# Side-chain replacements in a minibinder against an Lrp/AsnC family regulator

The target was an Lrp/AsnC family transcriptional regulator.

Target sequence: MDEIDSKILQMLEQDSRTSFREMSRALNLSEAGIRKRVIALQNNKVIKKFTIEIDPSKIGINSMSLVGLDVEPQKLLGAVQILCNFPEVKSLSTSAGDHMIMMEIWTKDGRELTKFISDKIGSLEGVKRICPAIILETFKG

Starting binder sequence: HSFSRLAGMSEAEQVREYREILRKGLVLMRALLASARQGTAEQRRLGLRIGRRHYNTLFPEPDPRFRRLRRQFRRITRQLRRLVRASQ

Backbone model:
């Protein structure tokens, strides 16, 4: 990945709808050259996917939480696989910090959050601790 | 290895803080191994992938100040690799 590829990534990171023509003009390169580079970046998984960022409150999601989860060590990978299948789990990472699993969970409201934690997370084998942190306000992101 | 993230600390303080990060990382590595031992072939491959990534992130280059901890991470990575091979 060279300096031109880095500039393409910066432009797409700011606005993923930036056209090849716009990038061609900004970088003084041919559209075909830009297209080839973007395809190569996708094929090499430098660009993993194109997606959108949604304001959850605008689509009826009024509870966003960061949830730390600790399980018995021998149950970690099984828990990860089960939890990754829930649509309410918007992100899931293994972590070497305060919790083994860190999730962002979206539900319609606090009652649905409590129900999800109790029914889906609490029922996992080997759960030791569930630490929800409700997001009140996001100042960057 | 980038110690620039710890700018504003003495070298001794930077080493101490990084050793603590490595110890927390070792807890995760042990959990990956414990889970993989009881896991499916798919879970073993996942555990190895996560474990190798974690090792490479924390030990980009040899550093004698962290040799003992690096050796422990490497031992776990080798055990994960053996579990993957055994499930082939």
């Amino acid at each position: 990945m060279d300096e031109i590829d880095s500039k393409i990534l910066q432009m797409l990171e700011q606005d993923s709808r930036t056209s090849f023509r716009e990038m061609s003009r900004a970088l003084n390169l041919s559209e075909a050259g830009i297209r080839k580079r973007v395809i190569a970046l996708q094929n090499n998984k430098v660009i993993k996917k194109f997606t959108i960022e949604i304001d959850p409150s605008k689509i009826g999601i009024n509870s966003m939480s960061l949830v730390g989860l600790d399980v018995e060590p021998q149950k970690l990978l099984g828990a990860v696989q089960i939890l990754c299948n829930f649509p309410e789990v918007k992100s899931l990472s293994t972590s070497a910090g305060d919790h083994m699993i860190m999730m962002e969970i979206w539900t319609k409201d606090g009652r649905e959050l409590t129900k999800f934690i109790s029914d889906k997370i609490g029922s996992l084998e080997g759960v030791k601790r569930i630490c929800p942190a409700i997001i009140l306000e996001t100042f960057k992101g | 290895h980038s110690f620039s993230r710890l700018a504003g600390m003495s070298e001794a303080e930077q080493v101490r803080e990084y050793r603590e990060i490595l110890r927390k990382g070792l807890v995760l590595m042990r959990a990956l191994l414990a889970s993989a031992r009881q896991g499916t072939a798919e879970q073993r491959r996942l555990g190895l992938r996560i474990g190798r990534r974690h090792y490479n992130t924390l030990f980009p280059e040899p550093d004698p100040r962290f040799r003992r901890l690096r050796r422990q991470f490497r031992r776990i990575t080798r055990q994960l690799r053996r579990l993957v091979r055994a499930s082939q």

Every structure and binding effect described here was predicted by computation, not measured.

## Binder helix 1 beside target P73

The first design made the replacements A31E and S35N in the starting binder, which served as the template, the best design so far. It was predicted to engage the target far less tightly. In the template, A31 rested against target P73, and S35 hydrogen-bonded to the backbone of target Q74 and L77. The new binder could not be placed reliably. Larger polar side chains may have crowded this close fit, but neither replacement could be blamed alone.

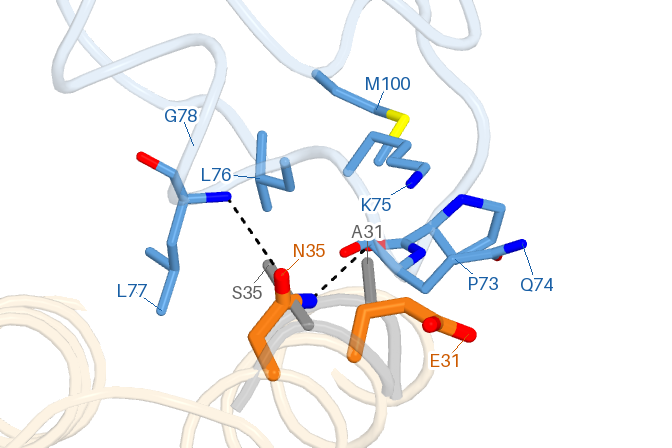
Binder replacements A31E and S35N near target P73, Q74, L76 and L77, with old side chains gray, new ones orange and target residues blue. These views use one predicted model apiece and draw its polar contacts as dashes; the text counts only contacts that most of the models share.

The binder with A31F alone was a weaker predicted hit than the template. Its position on the target was also uncertain, suggesting that an aromatic ring did not fit where alanine's methyl group had met target P73.

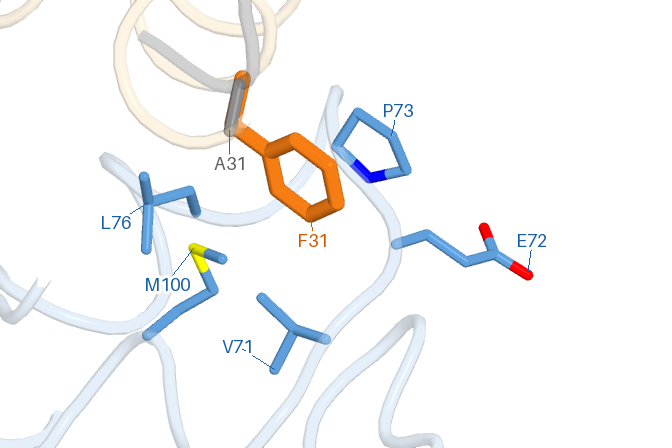
Binder A31F near target P73, L76 and M100.

## Around target L77 and T94

With I50M in helix 2, the binder was expected to bind far better. Isoleucine had only grazed target L77 and T94, whereas methionine settled against L77, perhaps because its flexible, unbranched chain reached the leucine more easily. Elsewhere, binder K24 gained contact with target A96, binder L28 met target M100, and binder H54 formed a hydrogen bond to target T94. This design became the template.

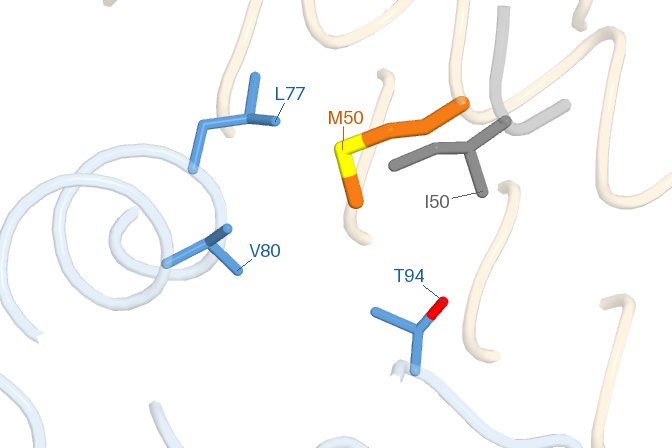
Binder I50M with target L77, V80 and T94.

For the binder carrying L32S and H54Q, the modelled association was strongly disfavored relative to the template. L32, in helix 1, had nestled against target L76 and L77, which the small, polar serine scarcely reached. In helix 2, glutamine lost the histidine's hydrogen bond to target T94, although binder M50 now touched that residue. Either loss could have mattered.

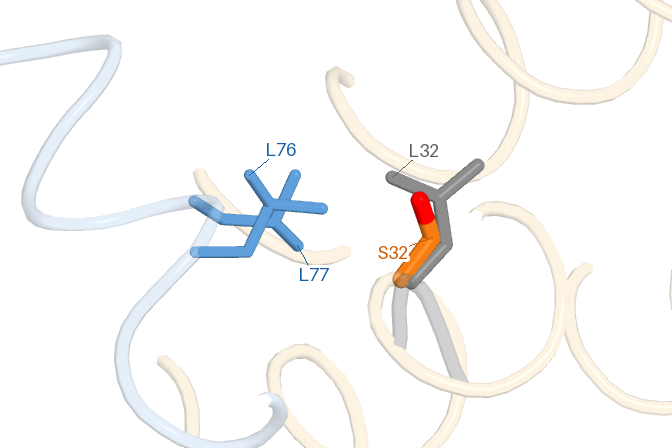
Binder L32S beside target L76 and L77.

## Along binder helix 1

The binder bearing K24N was predicted to engage the target less tightly than the template did. Lysine had lain along target loop residues A96 and G97 and formed a salt bridge with D98. Asparagine kept only the A96 contact, and binder L28 lost touch with target S95. Reaching the acidic D98 probably called for lysine's length and positive charge.

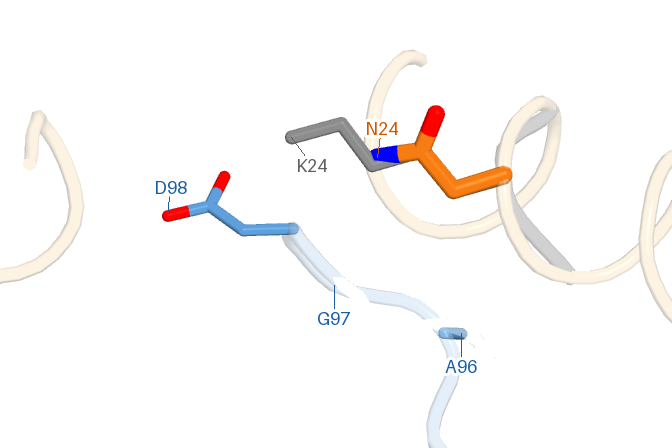
Binder K24N with target A96, G97 and D98.

The design with G25M and Q38Y was a far weaker computed hit than the template. G25 had just brushed target A96, and Q38 had leaned on target Q74. Both replacements added bulk, but without a dependable model of the complex, crowding at either site remained a guess.

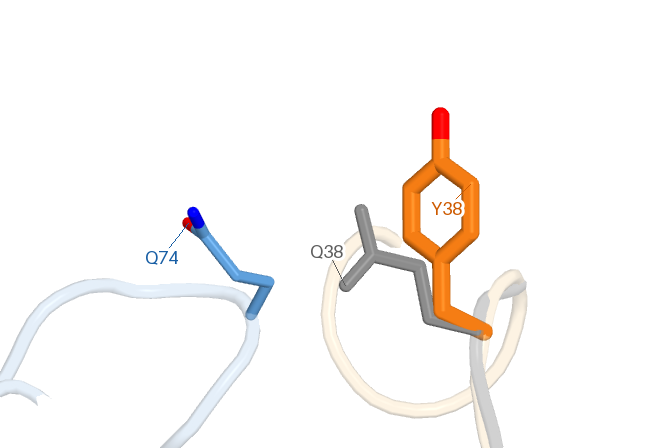
Binder Q38Y beside target Q74.

With Q38H in place, the binder was expected to bind about as well as the template, which was retained. Histidine gave up glutamine's contact with target Q74 and found no lasting substitute, so that contact seemed to contribute little.

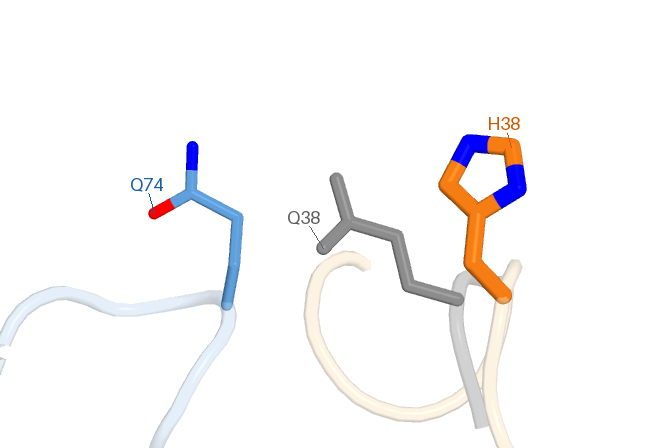
Binder Q38H beside target Q74.

For the binder carrying L32E, the predicted association was strongly disfavored. Leucine had fitted against target L76 and L77, while glutamate, like serine before it, hardly met them. This design isolated position 32 and suggested that it needed a hydrophobic side chain: a carboxylate is costly to strip of water, and leucines offer it no polar partner.

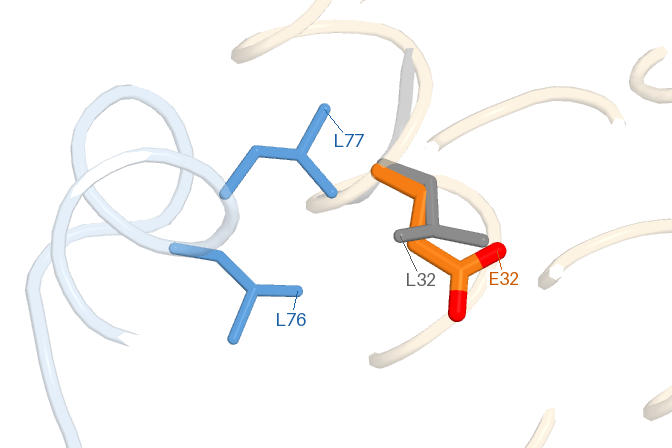
Binder L32E with target L76 and L77.

The binder bearing S10P and A34V was predicted to engage the target more tightly, and it became the template, with I50M also carried forward. Position 10 made no stable target contact as either residue. A34 had touched only target P73, whereas valine reached Q74 as well; meanwhile, binder L28 lost its contact with target S95. Valine's extra nonpolar surface offered the simplest explanation, but an effect of proline on helix 1 could not be excluded.

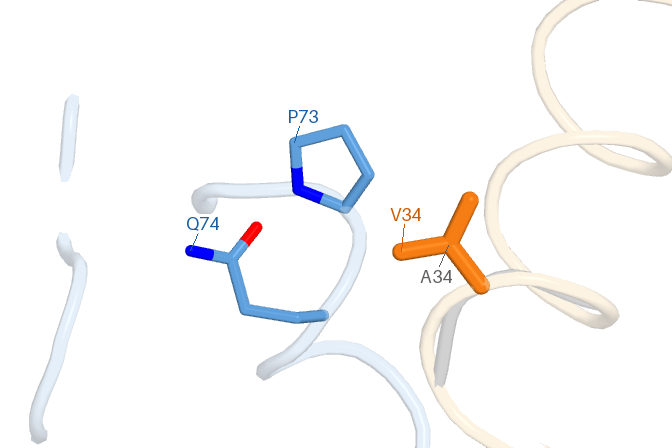
Binder A34V with target P73 and Q74.

## The paired helices and the N-terminal loop

The design with V34S and H54Q was a far weaker predicted hit than the template. Serine kept valine's contact with target P73 but not Q74, and glutamine again failed to hydrogen-bond to target T94. New contacts, from binder L28 to target S95 and from binder M50 to target T94, apparently did not compensate. H54Q was never tried alone, so its share of the loss stayed unknown.

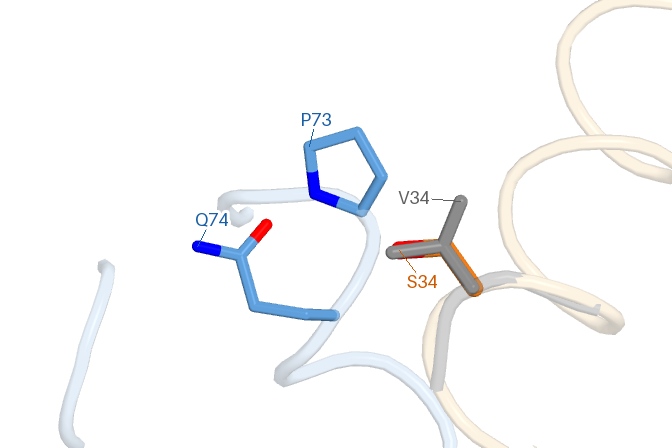
Binder V34S beside target P73 and Q74.

With V34L and M50W in place, the binder was expected to bind far worse. Leucine still met target P73 and Q74, tryptophan added target V80 to methionine's L77 contact, and binder S35 gained hydrogen bonds to the target backbone at P73 and L76. However, binder Q43 and L46 both came away from target L77. The large indole may have displaced helix 2, although leucine could also have contributed. Added contacts did not guarantee a better design.

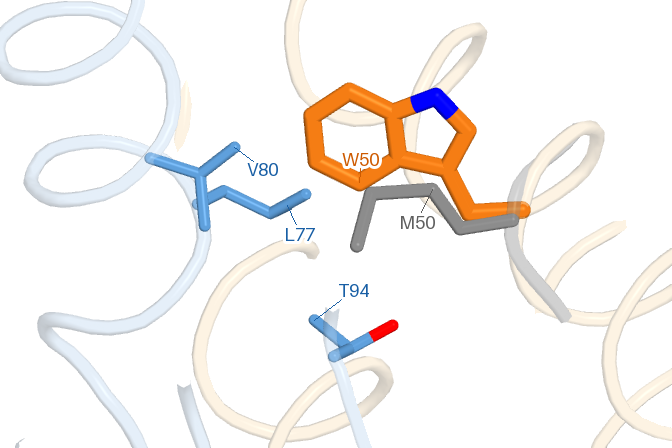
Binder M50W with target L77, V80 and T94.

For the binder carrying F3L, the computed association was on par with the template. Neither hydrophobic side chain held a contact with the target from this N-terminal loop, consistent with a position outside the interface. The replacement was not kept.

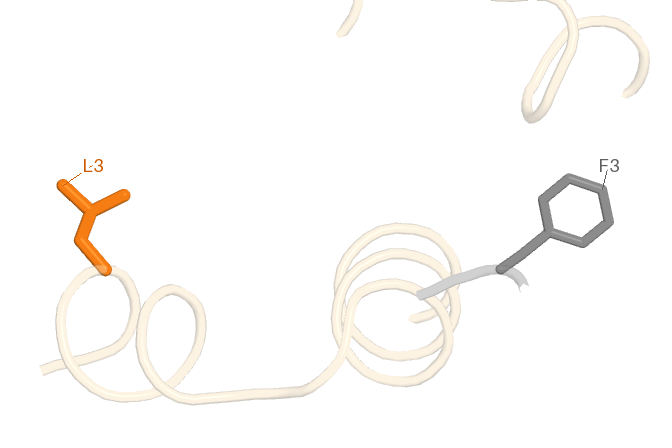
Binder F3L, with the old binder overlaid on the new pose and no target residue near enough to draw.

The binder bearing G51A was predicted to engage the target about as tightly as the template did. Neither residue made a persistent target contact from this site in helix 2. Alanine generally suits a helix better than glycine, but no advantage appeared here, and glycine stayed.

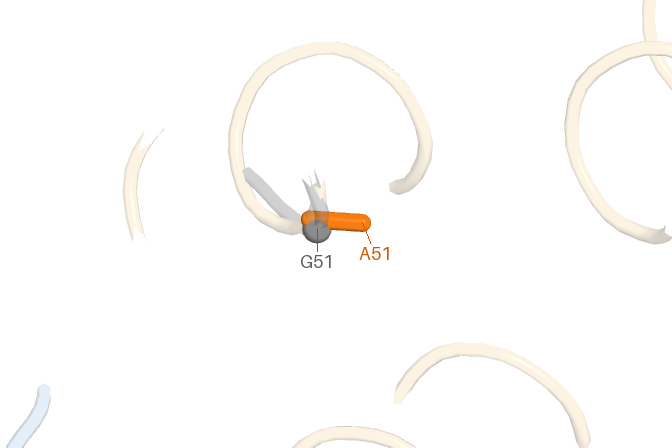
Binder G51A, with no target residue near enough to draw.

The design with G25A and A31T, both in helix 1, was a far weaker modelled hit than the template. Position 25 still only skimmed target A96, while threonine touched target L76 in addition to P73. Binder L28 traded target M100 for S95, binder M50 gained target T94, and binder K24 lost both its contact with target G97 and its salt bridge to D98. Added bulk at either site may have shifted the helix, in keeping with the earlier designs that enlarged these positions.

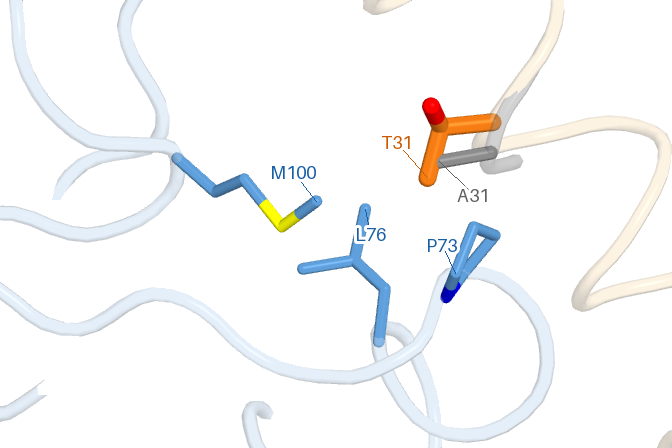
Binder A31T with target P73, L76 and M100.

## Binder helix 2 beside target L77 and Q81

With Q43M in place, the binder was expected to bind far worse than the template. Glutamine had lain against target L77 and Q81 and hydrogen-bonded to Q81. Methionine still touched Q81 but lost the bond and the L77 contact, while binder A31 gained target L76. The site appeared to need the polar amide, which a nonpolar chain of similar size could not mimic.

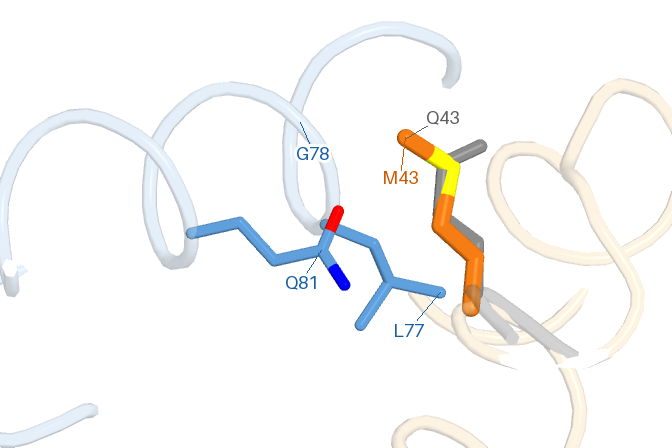
Binder Q43M with target L77, G78 and Q81.

For the binder carrying I21R in helix 1 and G47I in helix 2, the predicted association was strongly disfavored. I21 had made only glancing contact with target A96, as had G47 with target L77, and the new design gave no trustworthy bound structure. Glycine may have left necessary room for L77, but the added charge at position 21 was another possible cause.

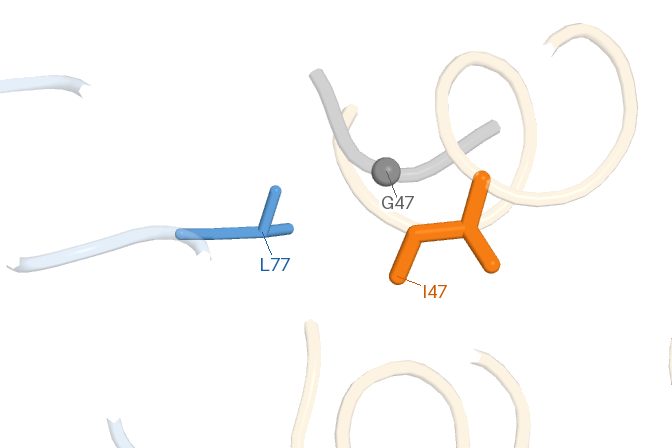
Binder G47I beside target L77.

The binder bearing E42N was predicted to engage the target far less tightly than the template did. Glutamate had only brushed target Q81, and asparagine made no sustained contact. So small a change in contacts did not explain the result.

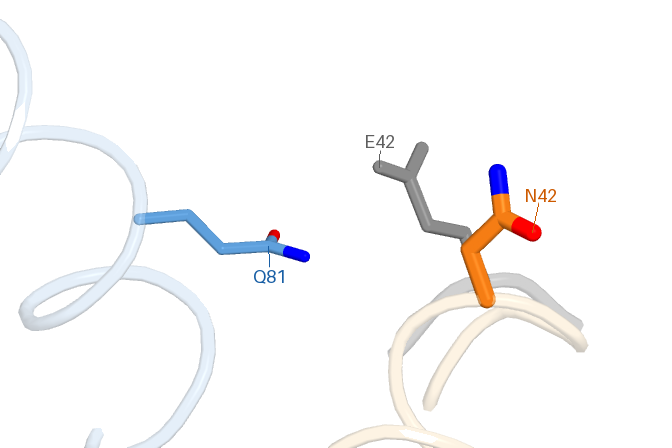
Binder E42N beside target Q81.

## The interface as a whole

The best design carried S10P, A34V and I50M. It had a confidently modelled interface and was predicted to bind far better than the starting binder.

Final binder sequence: HSFSRLAGMPEAEQVREYREILRKGLVLMRALLVSARQGTAEQRRLGLRMGRRHYNTLFPEPDPRFRRLRRQFRRITRQLRRLVRASQ

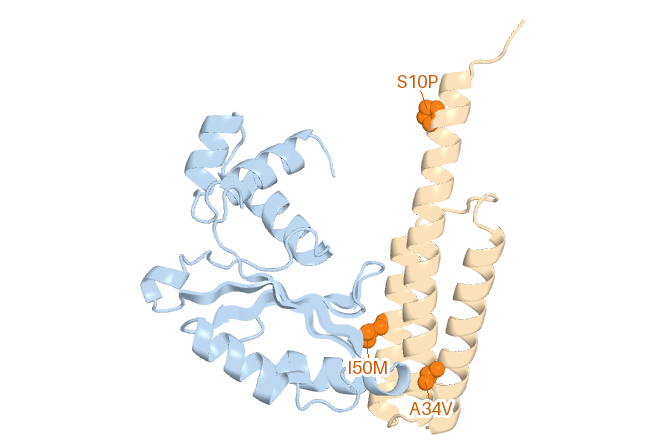
The whole final complex, with the target pale blue, the binder pale orange and the side chains changed by S10P, A34V and I50M as orange spheres.

The predictions favored a binder that covered target L77 with hydrophobic side chains: L32, which also met target L76, along with L46 and a flexible M50. Single replacements supported leucine at 32 and methionine at 50. Near target P73 and Q74, the favored binder had a small A31, a valine at 34 and a backbone-bonding S35, although positions 34 and 35 were only changed alongside others.

Around this core, the predictions favored matched polar partners: a long, positive K24 for target D98, the amide of Q43 for target Q81 and, less certainly, H54 for target T94. Binder L28 added nonpolar contact with target T94 and M100. Glutamate was preferred to asparagine at 42 for unclear reasons, whereas F3L, Q38H and G51A made little difference.

The changes to avoid were a polar residue at binder position 32, more bulk at 31, and loss of the salt bridge at 24 or the hydrogen bond at 43. On the weaker evidence of paired replacements, the predictions also favored keeping glycine at 25 and 47 and avoiding tryptophan at 50.